Target, the thylakoid-associated protein slr0729 from Synechocystis sp.: MTSTTPEIEALAADIGEQIAIDVAKWNLFLAEAHLHIPLAERVYPLLEKDELGRAGVEAALKDLSVAIGGGKVNISLLDALSSTMVNRLLTLLEEYQSKNF

Starting antibody Fv: VH: EVQLVQSGAEVKKPGASVKVSCKASGYTFTSYPIHWVRQAPGQGLEWIGGISLSLDATYYRRKFQGRVTMTADTSTSTVYMELSSLRSEDTAVYYCARYNYNSDTGTTGFDYWGQGTLVTVSS VL: DVQVTQSPSSLSASVGDRVTITCRSSQSLGFFLGINLLSWYLHKPGKAPQLLIYDAKNRVSGVPDRFSGSGSGTDFTLTISSLQPEDFATYYCLQRYENTWTFGQGTKVEIK

Predicted complex (target, then binder):
């Protein structure tokens, strides 16, 4: 079913329930959007390498495409998150790193 | 096990308000939204609204906007729905339901429901 | 004000029959990532509704495989491949569009 490690899956679960897209009157948990695992996969190496920072997290978010309008428009996940959600993601990742590394 | 237990039946007069409680147990209360759905006699299910503590958001169906307020008390793991300016057509069974959004566990939708609370509005 | 129309409103069927229920939304539900936020519920008098199908076509764990969901965009179908005695109930679709959840009006499945 999944090829991800238990650690990535645990991080993805935390991301998926705490971070939400807020675009065009949508307020959608990342788990509902099926973006929590892809995001966890991209940010987990930052934690492992002790390279966690805003620039790295924003680069990971830019790397994920979000199709809207039935596929007519693509935006990055960075553009789909409020500044509050990006800050929450950073805090979540810092706390996860502190607890698990 | 997940449980949602609602307050008992209410009889109200038109123009009054009703406040129905929904006490949750068996899961991390703040991680899942609670929504409210009603069924009037002989009618289908009707969504009223929901509250998400994790997103700090409330959602109300437009027809209830201005008459409904949803709140939560995390110390008792309880959600409340208050409906004001009651009319006879508000007579219904009111359900609370947990909104699951975790596709990893294989569900997205209202997976656990309370037992229902009959609210009767009559002269 | 996104609408959903469920059909038929009622039907009579025998045990073993194939039953098909449809929901049609006034808006395409695949707006965000092509995800169709539509679910199917079973409701019997005196009981709380039971979730059967989520995201248009995914069966909830423990729901019999005679229940299946299909469709995308605006048109969705619940199929019961061989109706059983316990399946006589009212069925509802539930759509989410933006931050609004809307039930279909329901389909009462009655014994013939």
């Amino acid at each position: 079913m999944t090829s991800t490690t238990p650690e990535i899956e645990a991080l993805a679960a935390d991301i998926g329930e705490q971070i939400a897209i807020d675009v065009a009157k949508w307020n959608l948990f990342l788990a509902e959007a099926h973006l929590h695992i892809p995001l966890a996969e991209r940010v987990y190496p930052l934690l492992e390498k002790d390279e966690l920072g805003r620039a790295g997290v924003e680069a990971a978010l830019k790397d994920l495409s979000v199709a809207i309008g039935g596929g007519k428009v693509n935006i990055s996940l960075l553009d789909a998150l409020s500044s509050t959600m990006v800050n929450r993601l950073l805090t979540l990742l810092e706390e996860y790193q502190s607890k698990n590394f | 096990e997940v449980q949602l237990v609602q307050s008992g039946a209410e009889v109200k007069k038109p123009g009054a308000s009703v406040k129905v409680s929904c006490k949750a147990s068996g899961y991390t209360f703040t991680s899942y939204p609670i929504h409210w759905v009603r069924q009037a006699p002989g009618q289908g299910l009707e969504w009223i609204g929901g509250i998400s503590l994790s997103l700090d958001a409330t959602y109300y169906r437009r027809k209830f906007q201005g008459r409904v307020t949803m709140t939560a008390d995390t110390s008792t793991s309880t959600v409340y729905m208050e409906l004001s300016s009651l009319r006879s057509e508000d007579t219904a069974v009111y359900y609370c339901a947990r909104y699951n959004y975790n596709s990893d566990t294989g569900t997205t939708g209202f997976d656990y429901w309370g037992q229902g609370t009959l609210v009767t509005v009559s002269s | 004000d996104v609408q959903v129309t469920q059909s038929p409103s009622s039907l009579s069927a025998s045990v073993g029959d194939r039953v098909t229920i449809t929901c049609r939304s006034s808006q395409s539900l695949g707006f965000f990532l092509g995800i169709n936020l539509l679910s199917w519920y079973l409701h019997k008098p005196g009981k709380a509704p039971q979730l059967l199908i989520y995201d248009a076509k995914n069966r909830v764990s423990g729901v019999p495989d005679r229940f299946s969901g299909s469709g995308s965009g605006t048109d969705f179908t619940l199929t019961i491949s061989s109706l059983q005695p316990e399946d006589f109930a009212t069925y509802y679709c539930l759509q989410r569009y933006e931050n609004t959840w809307t039930f279909g009006q329901g389909t009462k499945v009655e014994i013939k």

The site centred on a strand region of the target bearing Trp26, Asn27, Leu28 and Phe29. Around it lay helical residues, including Glu17 and Glu32, and a strand and loop running from Val66 to Gly70. The heavy chain covered target Phe29, the light chain surrounded target Trp26, and both reached target Glu32. Residues are numbered sequentially along each chain.

All structures and binding effects here were computed, not measured, and may be mistaken. Each variant was built on and compared with the baseline, the best design up to that point.

## Variant 1

With serine in place of heavy Asp104, leucine in place of light Gly30 and valine in place of light Phe32, predicted affinity decreased. Light Phe32 had filled a hydrophobic patch of target Ile21, Val23, Trp26, Leu28, Val66 and Ile68, whereas valine reached only Trp26 and Leu28. That lost coverage was the likeliest cost, since the other mutated positions kept their contacts.

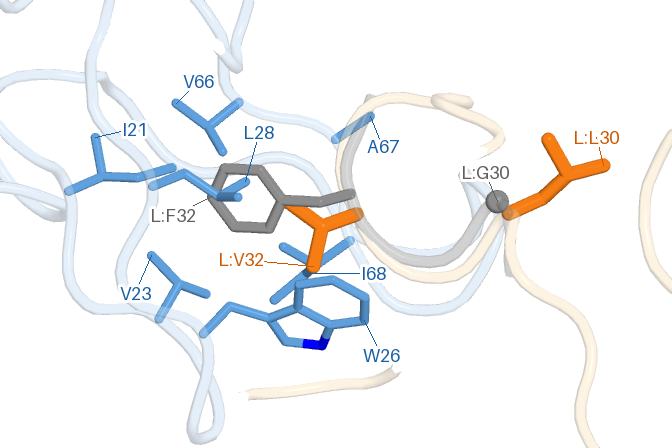
Valine in place of light Phe32 and leucine in place of light Gly30 near target Trp26 and Leu28, with old side chains gray, new ones orange and target residues blue. Throughout, dashed lines are the polar contacts of just the one model drawn; the text follows the consensus of the predictions, so the two can differ.

## Variant 2

Glutamate in place of heavy Ser54, asparagine in place of heavy Thr108 and leucine in place of light Tyr97 were expected to reduce affinity greatly. The new side chains added contacts with target Gln18, Glu32 and Lys25, respectively. However, heavy position 54 lost its backbone hydrogen bond to target Arg88, and heavy Pro33, Leu55 and Tyr59 also lost contacts, suggesting that the heavy chain sat less well.

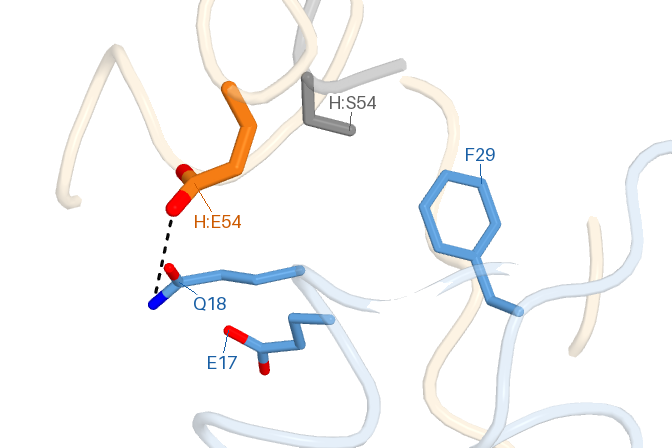
Glutamate in place of heavy Ser54, beside target Glu17, Gln18 and Phe29.

## Variant 3

Threonine in place of heavy Tyr101 increased predicted affinity and was carried forward. Tyrosine had spread across target Glu17, Phe29, Ala31 and Glu32. Threonine kept Phe29 and Glu32 and added a main-chain hydrogen bond with Glu32, while heavy Ser54 and light Asn99 gained hydrogen bonds of their own. The smaller side chain may have let the loop settle closer to the target.

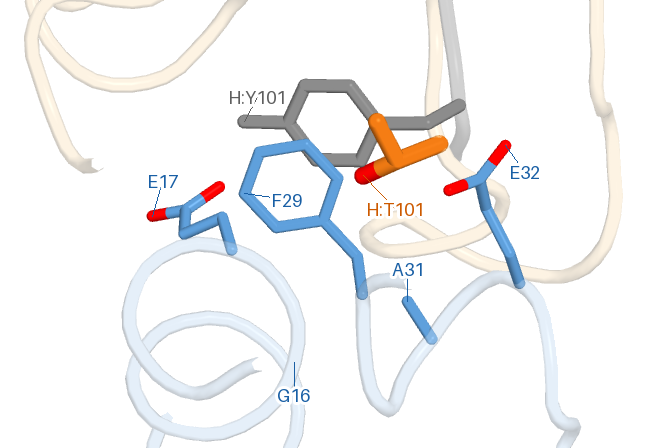
Threonine in place of heavy Tyr101, with target Glu17, Phe29 and Glu32.

## Variant 4

This variant had tyrosine in place of heavy Thr101, serine in place of heavy Asp104 and phenylalanine in place of light Leu33, and was predicted to bind worse. The backbone bond to target Glu32 disappeared. Light Phe33 lay against target Gly71, abandoning leucine's contacts with Ala33, Leu35 and Val66. Either loss could have mattered; heavy position 104 had no stable contact before or after.

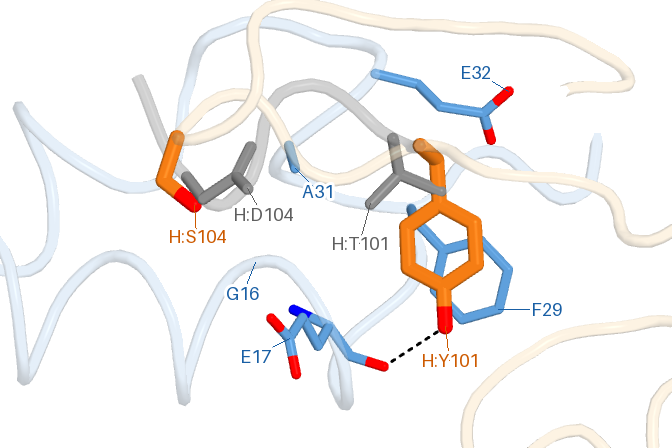
Tyrosine in place of heavy Thr101 and serine in place of heavy Asp104, with target Glu17, Phe29 and Glu32.

## Variant 5

Threonine in place of heavy Ser54, arginine in place of heavy Asp104 and isoleucine in place of light Phe32 were expected to enhance affinity, and all entered the baseline. Where aspartate had been unengaged, arginine formed salt bridges with target Asp14 and Glu17, a plausible gain on an acidic helix. Heavy Thr54 exchanged a bond to the target Glu17 backbone for packing against Gln18 and Phe29. Light Ile32 covered less than phenylalanine but retained target Trp26, Leu28 and Ile68. The individual contributions were not separated.

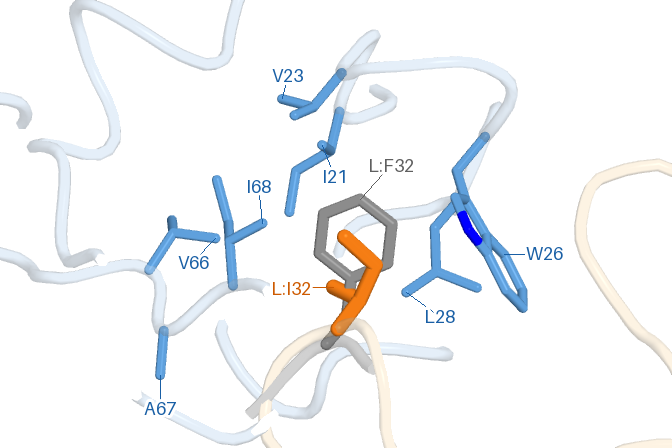
Isoleucine in place of light Phe32, among target Trp26, Leu28 and Ile68.

## Variant 6

Predicted affinity decreased with alanine in place of heavy Ser103, serine in place of heavy Arg104 and phenylalanine in place of light Leu33. The salt bridges to target Asp14 and Glu17 vanished, as did the hydrogen bond from heavy Ser103 to that glutamate. Light Phe33 again left target Ala33, Leu35 and Val66. Lost charge pairing and lost hydrophobic packing were both plausible causes.

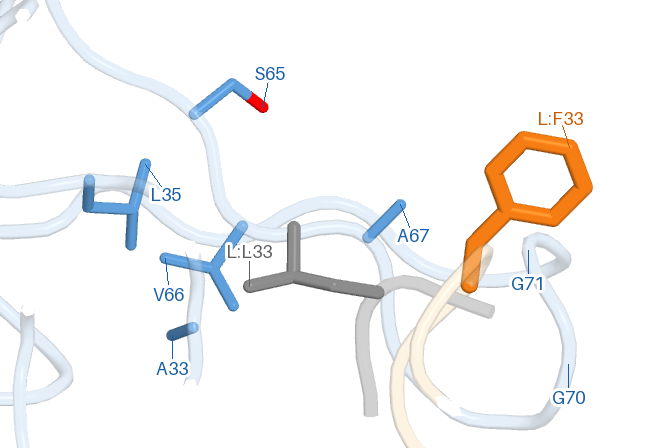
Phenylalanine in place of light Leu33, with target Leu35, Val66, Ala67 and Gly71.

## Variant 7

Histidine in place of heavy Ser31, arginine in place of heavy Thr108 and threonine in place of light Asn99 left predicted affinity about the same. Histidine preserved a hydrogen bond to target Glu17, and arginine reached target Glu32 and His34. Against this, light position 99 lost its bonds to target Lys25 and Asn27, and heavy Thr101 released target Glu32. Gains and losses may have cancelled, and the baseline stood.

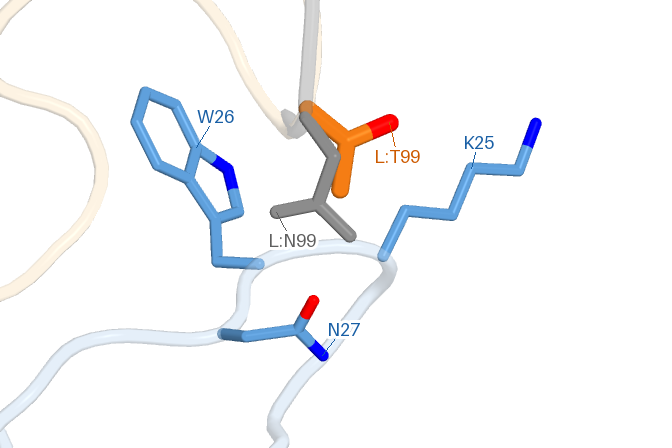
Threonine in place of light Asn99, beside target Lys25, Trp26 and Asn27.

## Variant 8

With alanine in place of heavy Ser103, phenylalanine in place of light Leu37 and tryptophan in place of light Tyr97, the design was predicted to bind better and became the baseline. Light Phe37 extended its position's reach from target Trp26 to Leu28, while light Trp97 offered target Trp26 a broader ring. Alanine stayed against target Ala13 and Glu17 without serine's hydrogen bond. Fuller aromatic packing was a reasonable explanation, though no mutation was tested alone.

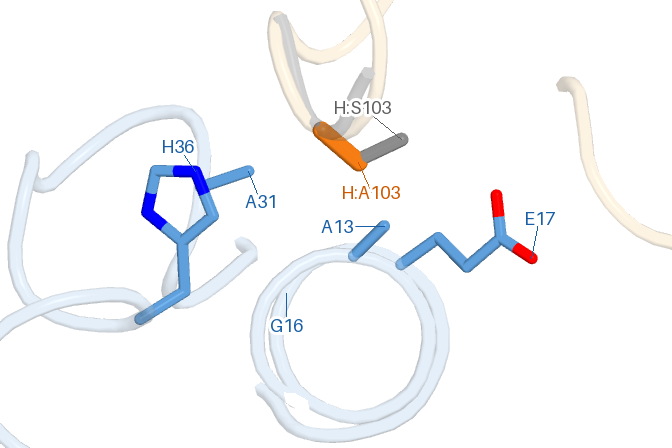
Alanine in place of heavy Ser103, near target Ala13, Glu17 and His36.

## Variant 9

Phenylalanine in place of heavy Leu55, isoleucine in place of light Phe31 and asparagine in place of light Ile32 were expected to reduce affinity. Light position 31 kept its backbone bonds but lost target Ala24, Trp26 and Ile68, and the polar light Asn32 left target Trp26 and Leu28. Uncovering this hydrophobic surface apparently outweighed any benefit from heavy Phe55 reaching target Gln18 and Met85.

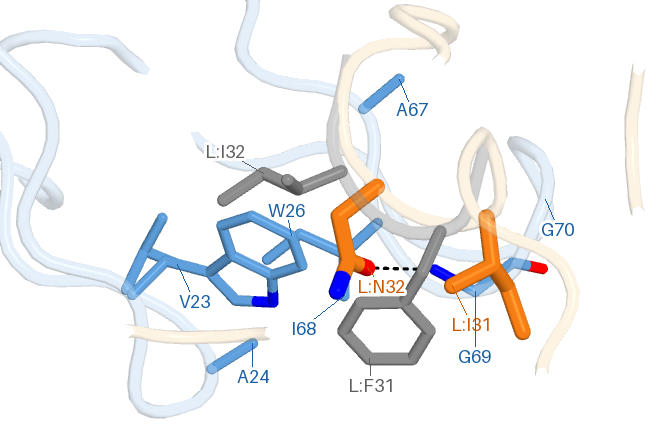
Isoleucine in place of light Phe31 and asparagine in place of light Ile32, with target Trp26, Ile68 and Gly69.

## Variant 10

Leucine in place of light Phe31, tyrosine in place of light Leu33 and valine in place of light Glu98 slightly decreased predicted affinity. Leucine retained only the backbone bonds of light Phe31. Tyrosine lost the main-chain pairing with target Ala67 but reached Ile21, Trp26 and Leu28, perhaps partly making up for the missing ring. Valine, like glutamate, rested on target Lys25 and Trp26.

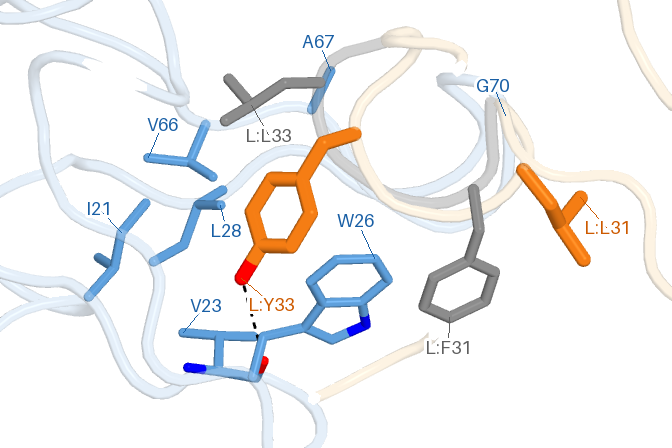
Tyrosine in place of light Leu33 and leucine in place of light Phe31, with target Ile21, Trp26 and Leu28.

## Variant 11

Predicted affinity was essentially unchanged by isoleucine in place of heavy Thr101, isoleucine in place of heavy Thr108 and serine in place of light Lys57, and none was kept. The isoleucines added packing with target Glu17 and Glu32. This may have offset losing the backbone bond to target Glu32 and the salt bridge between heavy Arg104 and target Asp14. Light position 57 remained unengaged.

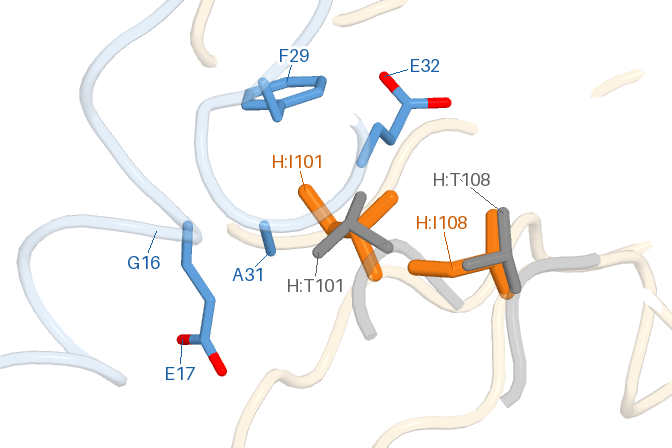
Isoleucines in place of heavy Thr101 and Thr108, near target Glu17, Phe29 and Glu32.

## Variant 12

With tyrosine in place of light Phe31, the design was predicted to bind about as well as the baseline, which kept phenylalanine. The ring no longer met target Ala24 but still covered Trp26, Ile68 and Gly69, and the backbone bonds persisted. The position appeared to accept a hydroxyl without profiting from it.

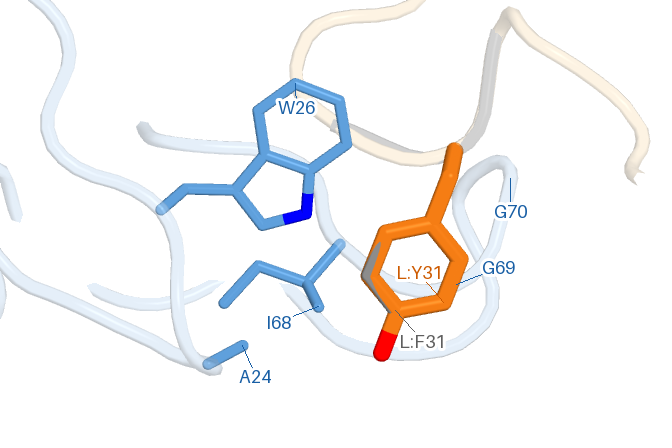
Tyrosine in place of light Phe31, beside target Trp26, Ile68 and Gly69.

## Variant 13

Leucine in place of heavy Thr101, tryptophan in place of heavy Arg104 and tryptophan in place of light Arg96 sharply decreased predicted affinity. Both tryptophans found surfaces to lie on, but the salt bridges to target Asp14, Glu17 and Glu32 were gone. So were hydrogen bonds to the backbone of target Asn27 and Glu32. Hydrophobic bulk seemed a poor substitute for this polar network.

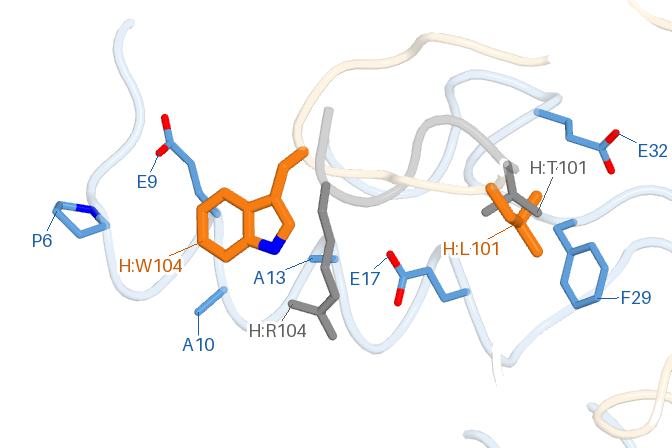
Leucine in place of heavy Thr101 and tryptophan in place of heavy Arg104, with target Ala13, Glu17, Phe29 and Glu32.

## Variant 14

A design with asparagine in place of heavy Tyr99, isoleucine in place of heavy Ala103 and lysine in place of heavy Thr108 was predicted to bind worse. Tyrosine had packed against and hydrogen-bonded to target Glu32, which the shorter asparagine only grazed. Isoleucine exchanged target Ala13 and Glu17 for His36, and heavy Thr101 lost its backbone bond. Lysine's new bonds to target Glu32 and His34 apparently did not compensate.

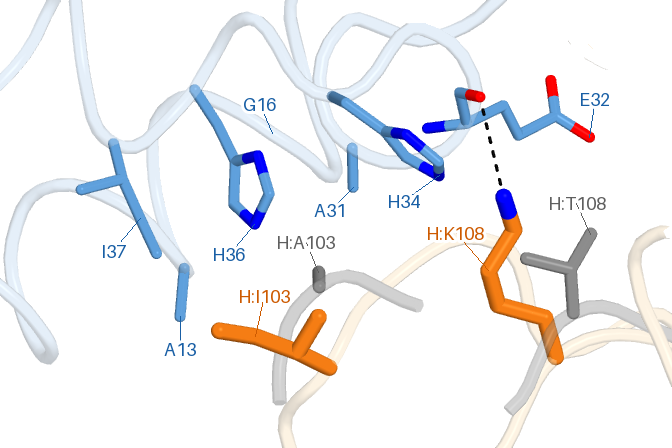
Isoleucine in place of heavy Ala103 and lysine in place of heavy Thr108, near target Glu32, His34 and His36.

## Variant 15

Serine in place of heavy Thr54, lysine in place of heavy Arg104 and leucine in place of light Ile32 were expected to have little effect on affinity and were not retained. Lysine kept the positive charge but not the salt bridges, while serine traded packing for a bond to the target Glu17 backbone. Leucine added target Ile21 and Val23, which may have balanced the losses.

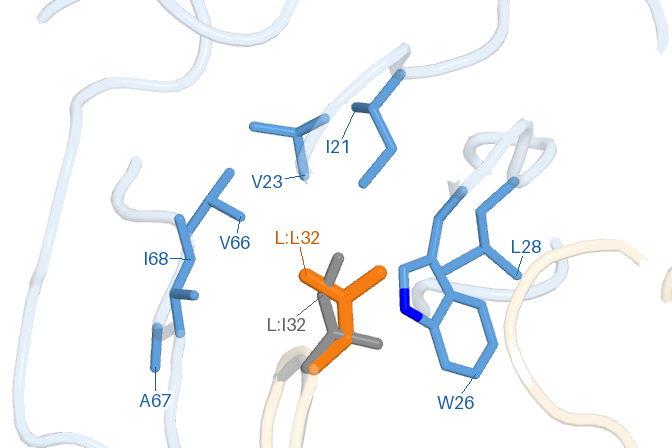
Leucine in place of light Ile32, among target Ile21, Val23, Trp26 and Leu28.

## Variant 16

Predicted affinity fell with phenylalanine in place of heavy Pro33, glutamine in place of light Ile35 and tyrosine in place of light Glu98. Proline had rested on target Phe29, yet the larger ring scarcely met it. Both light positions kept their packing partners, and glutamine added a bond to the target Glu32 backbone. The cost may have come from heavy position 33 or from hydrogen bonds lost at light Asp55 and Asn99.

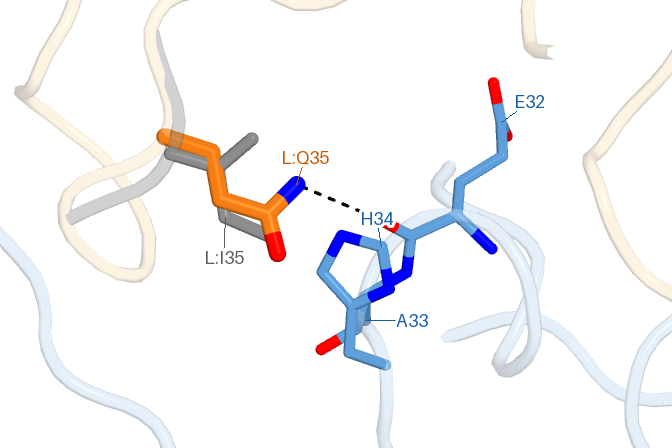
Glutamine in place of light Ile35, beside target Glu32, Ala33 and His34.

## Variant 17

Aspartate in place of heavy Thr54 left predicted affinity about level, and threonine stayed. Aspartate kept the backbone bond to target Arg88 and added a salt bridge to it, but gave up packing against target Gln18 and Phe29. The charge pair seemed worth roughly as much as the contacts it displaced.

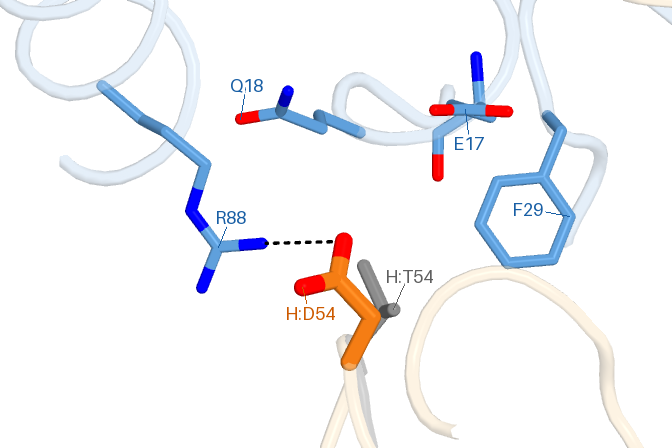
Aspartate in place of heavy Thr54, with target Gln18, Phe29 and Arg88.

## Variant 18

With glycine in place of heavy Asn102, isoleucine in place of heavy Thr108 and lysine in place of light Asn58, predicted binding was much the same, and the baseline held. Heavy position 102 and light position 58 at most brushed the target. Heavy Ile108 gained packing with target Glu32 as heavy Thr101 lost it, possibly an even exchange.

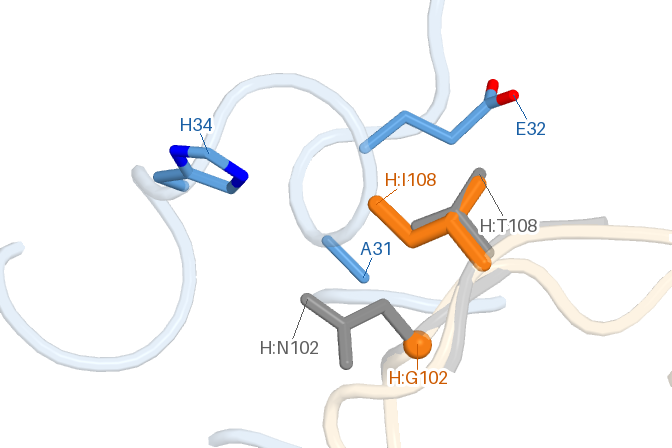
Glycine in place of heavy Asn102 and isoleucine in place of heavy Thr108, near target Ala31, Glu32 and His34.

## Variant 19

Lysine in place of heavy Ser31, glutamate in place of heavy Asn102 and tyrosine in place of light Asn99 were expected to reduce affinity. Lysine formed a salt bridge with target Glu17, but the new glutamate put a negative charge beside that same residue. Tyrosine lay along target Lys25 to Asn27 without asparagine's hydrogen bonds, and heavy Thr101 lost its backbone bond. Repulsion and lost bonding could both have contributed.

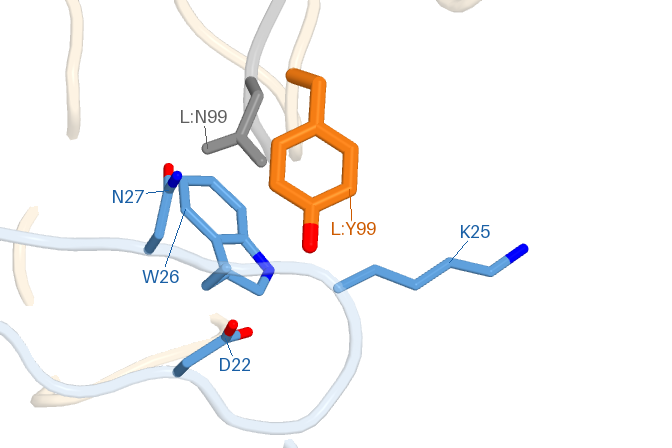
Tyrosine in place of light Asn99, beside target Lys25, Trp26 and Asn27.

## The best design

Variant 8 ranked highest overall and was predicted to bind far better than the start, with a confidently modelled interface. It carried heavy Thr54, Thr101, Ala103 and Arg104, and light Ile32, Phe37 and Trp97.

Its sequence: VH: EVQLVQSGAEVKKPGASVKVSCKASGYTFTSYPIHWVRQAPGQGLEWIGGISLTLDATYYRRKFQGRVTMTADTSTSTVYMELSSLRSEDTAVYYCARYNTNARTGTTGFDYWGQGTLVTVSS VL: DVQVTQSPSSLSASVGDRVTITCRSSQSLGFILGINFLSWYLHKPGKAPQLLIYDAKNRVSGVPDRFSGSGSGTDFTLTISSLQPEDFATYYCLQRWENTWTFGQGTKVEIK

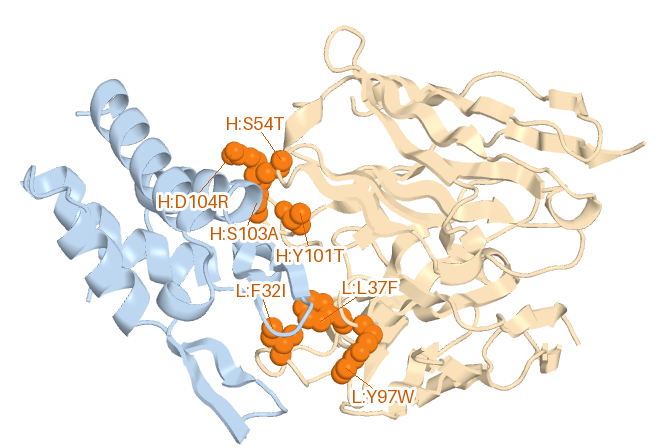
The whole final complex, with the target pale blue, the binder pale orange and side chains that differ from the start as orange spheres.

## What the target wanted

The predictions favored a hydrophobic light-chain cover over target Trp26, Leu28 and their neighbours. This meant phenylalanine or tyrosine at light 31, isoleucine or leucine at light 32, leucine at light 33, and aromatic rings at light 37 and 97. Backbone pairing with target Ala67, Gly69 and Gly70 ran alongside it.

Around target Asn27 and Glu32, they favored the polar contacts of light Arg96, light Asn99, heavy Tyr99 and heavy Thr101. Threonine over tyrosine at heavy 101 was the only improvement isolated by a single mutation. The acidic helix bearing target Asp14 and Glu17 appeared to suit a small residue at heavy 103 and a positive one at heavy 104. Near target Phe29, compact side chains fitted: proline at heavy 33, and threonine, serine or aspartate at heavy 54.

Designs with lower predicted affinity included those with valine or asparagine at light 32, no ring at light 31, or a ring at light 33. Others had glutamate at heavy 54 or 102, or uncharged replacements for heavy Arg104 and light Arg96. These mutations all came in combinations, so avoiding any one of them remained an inference from the predictions.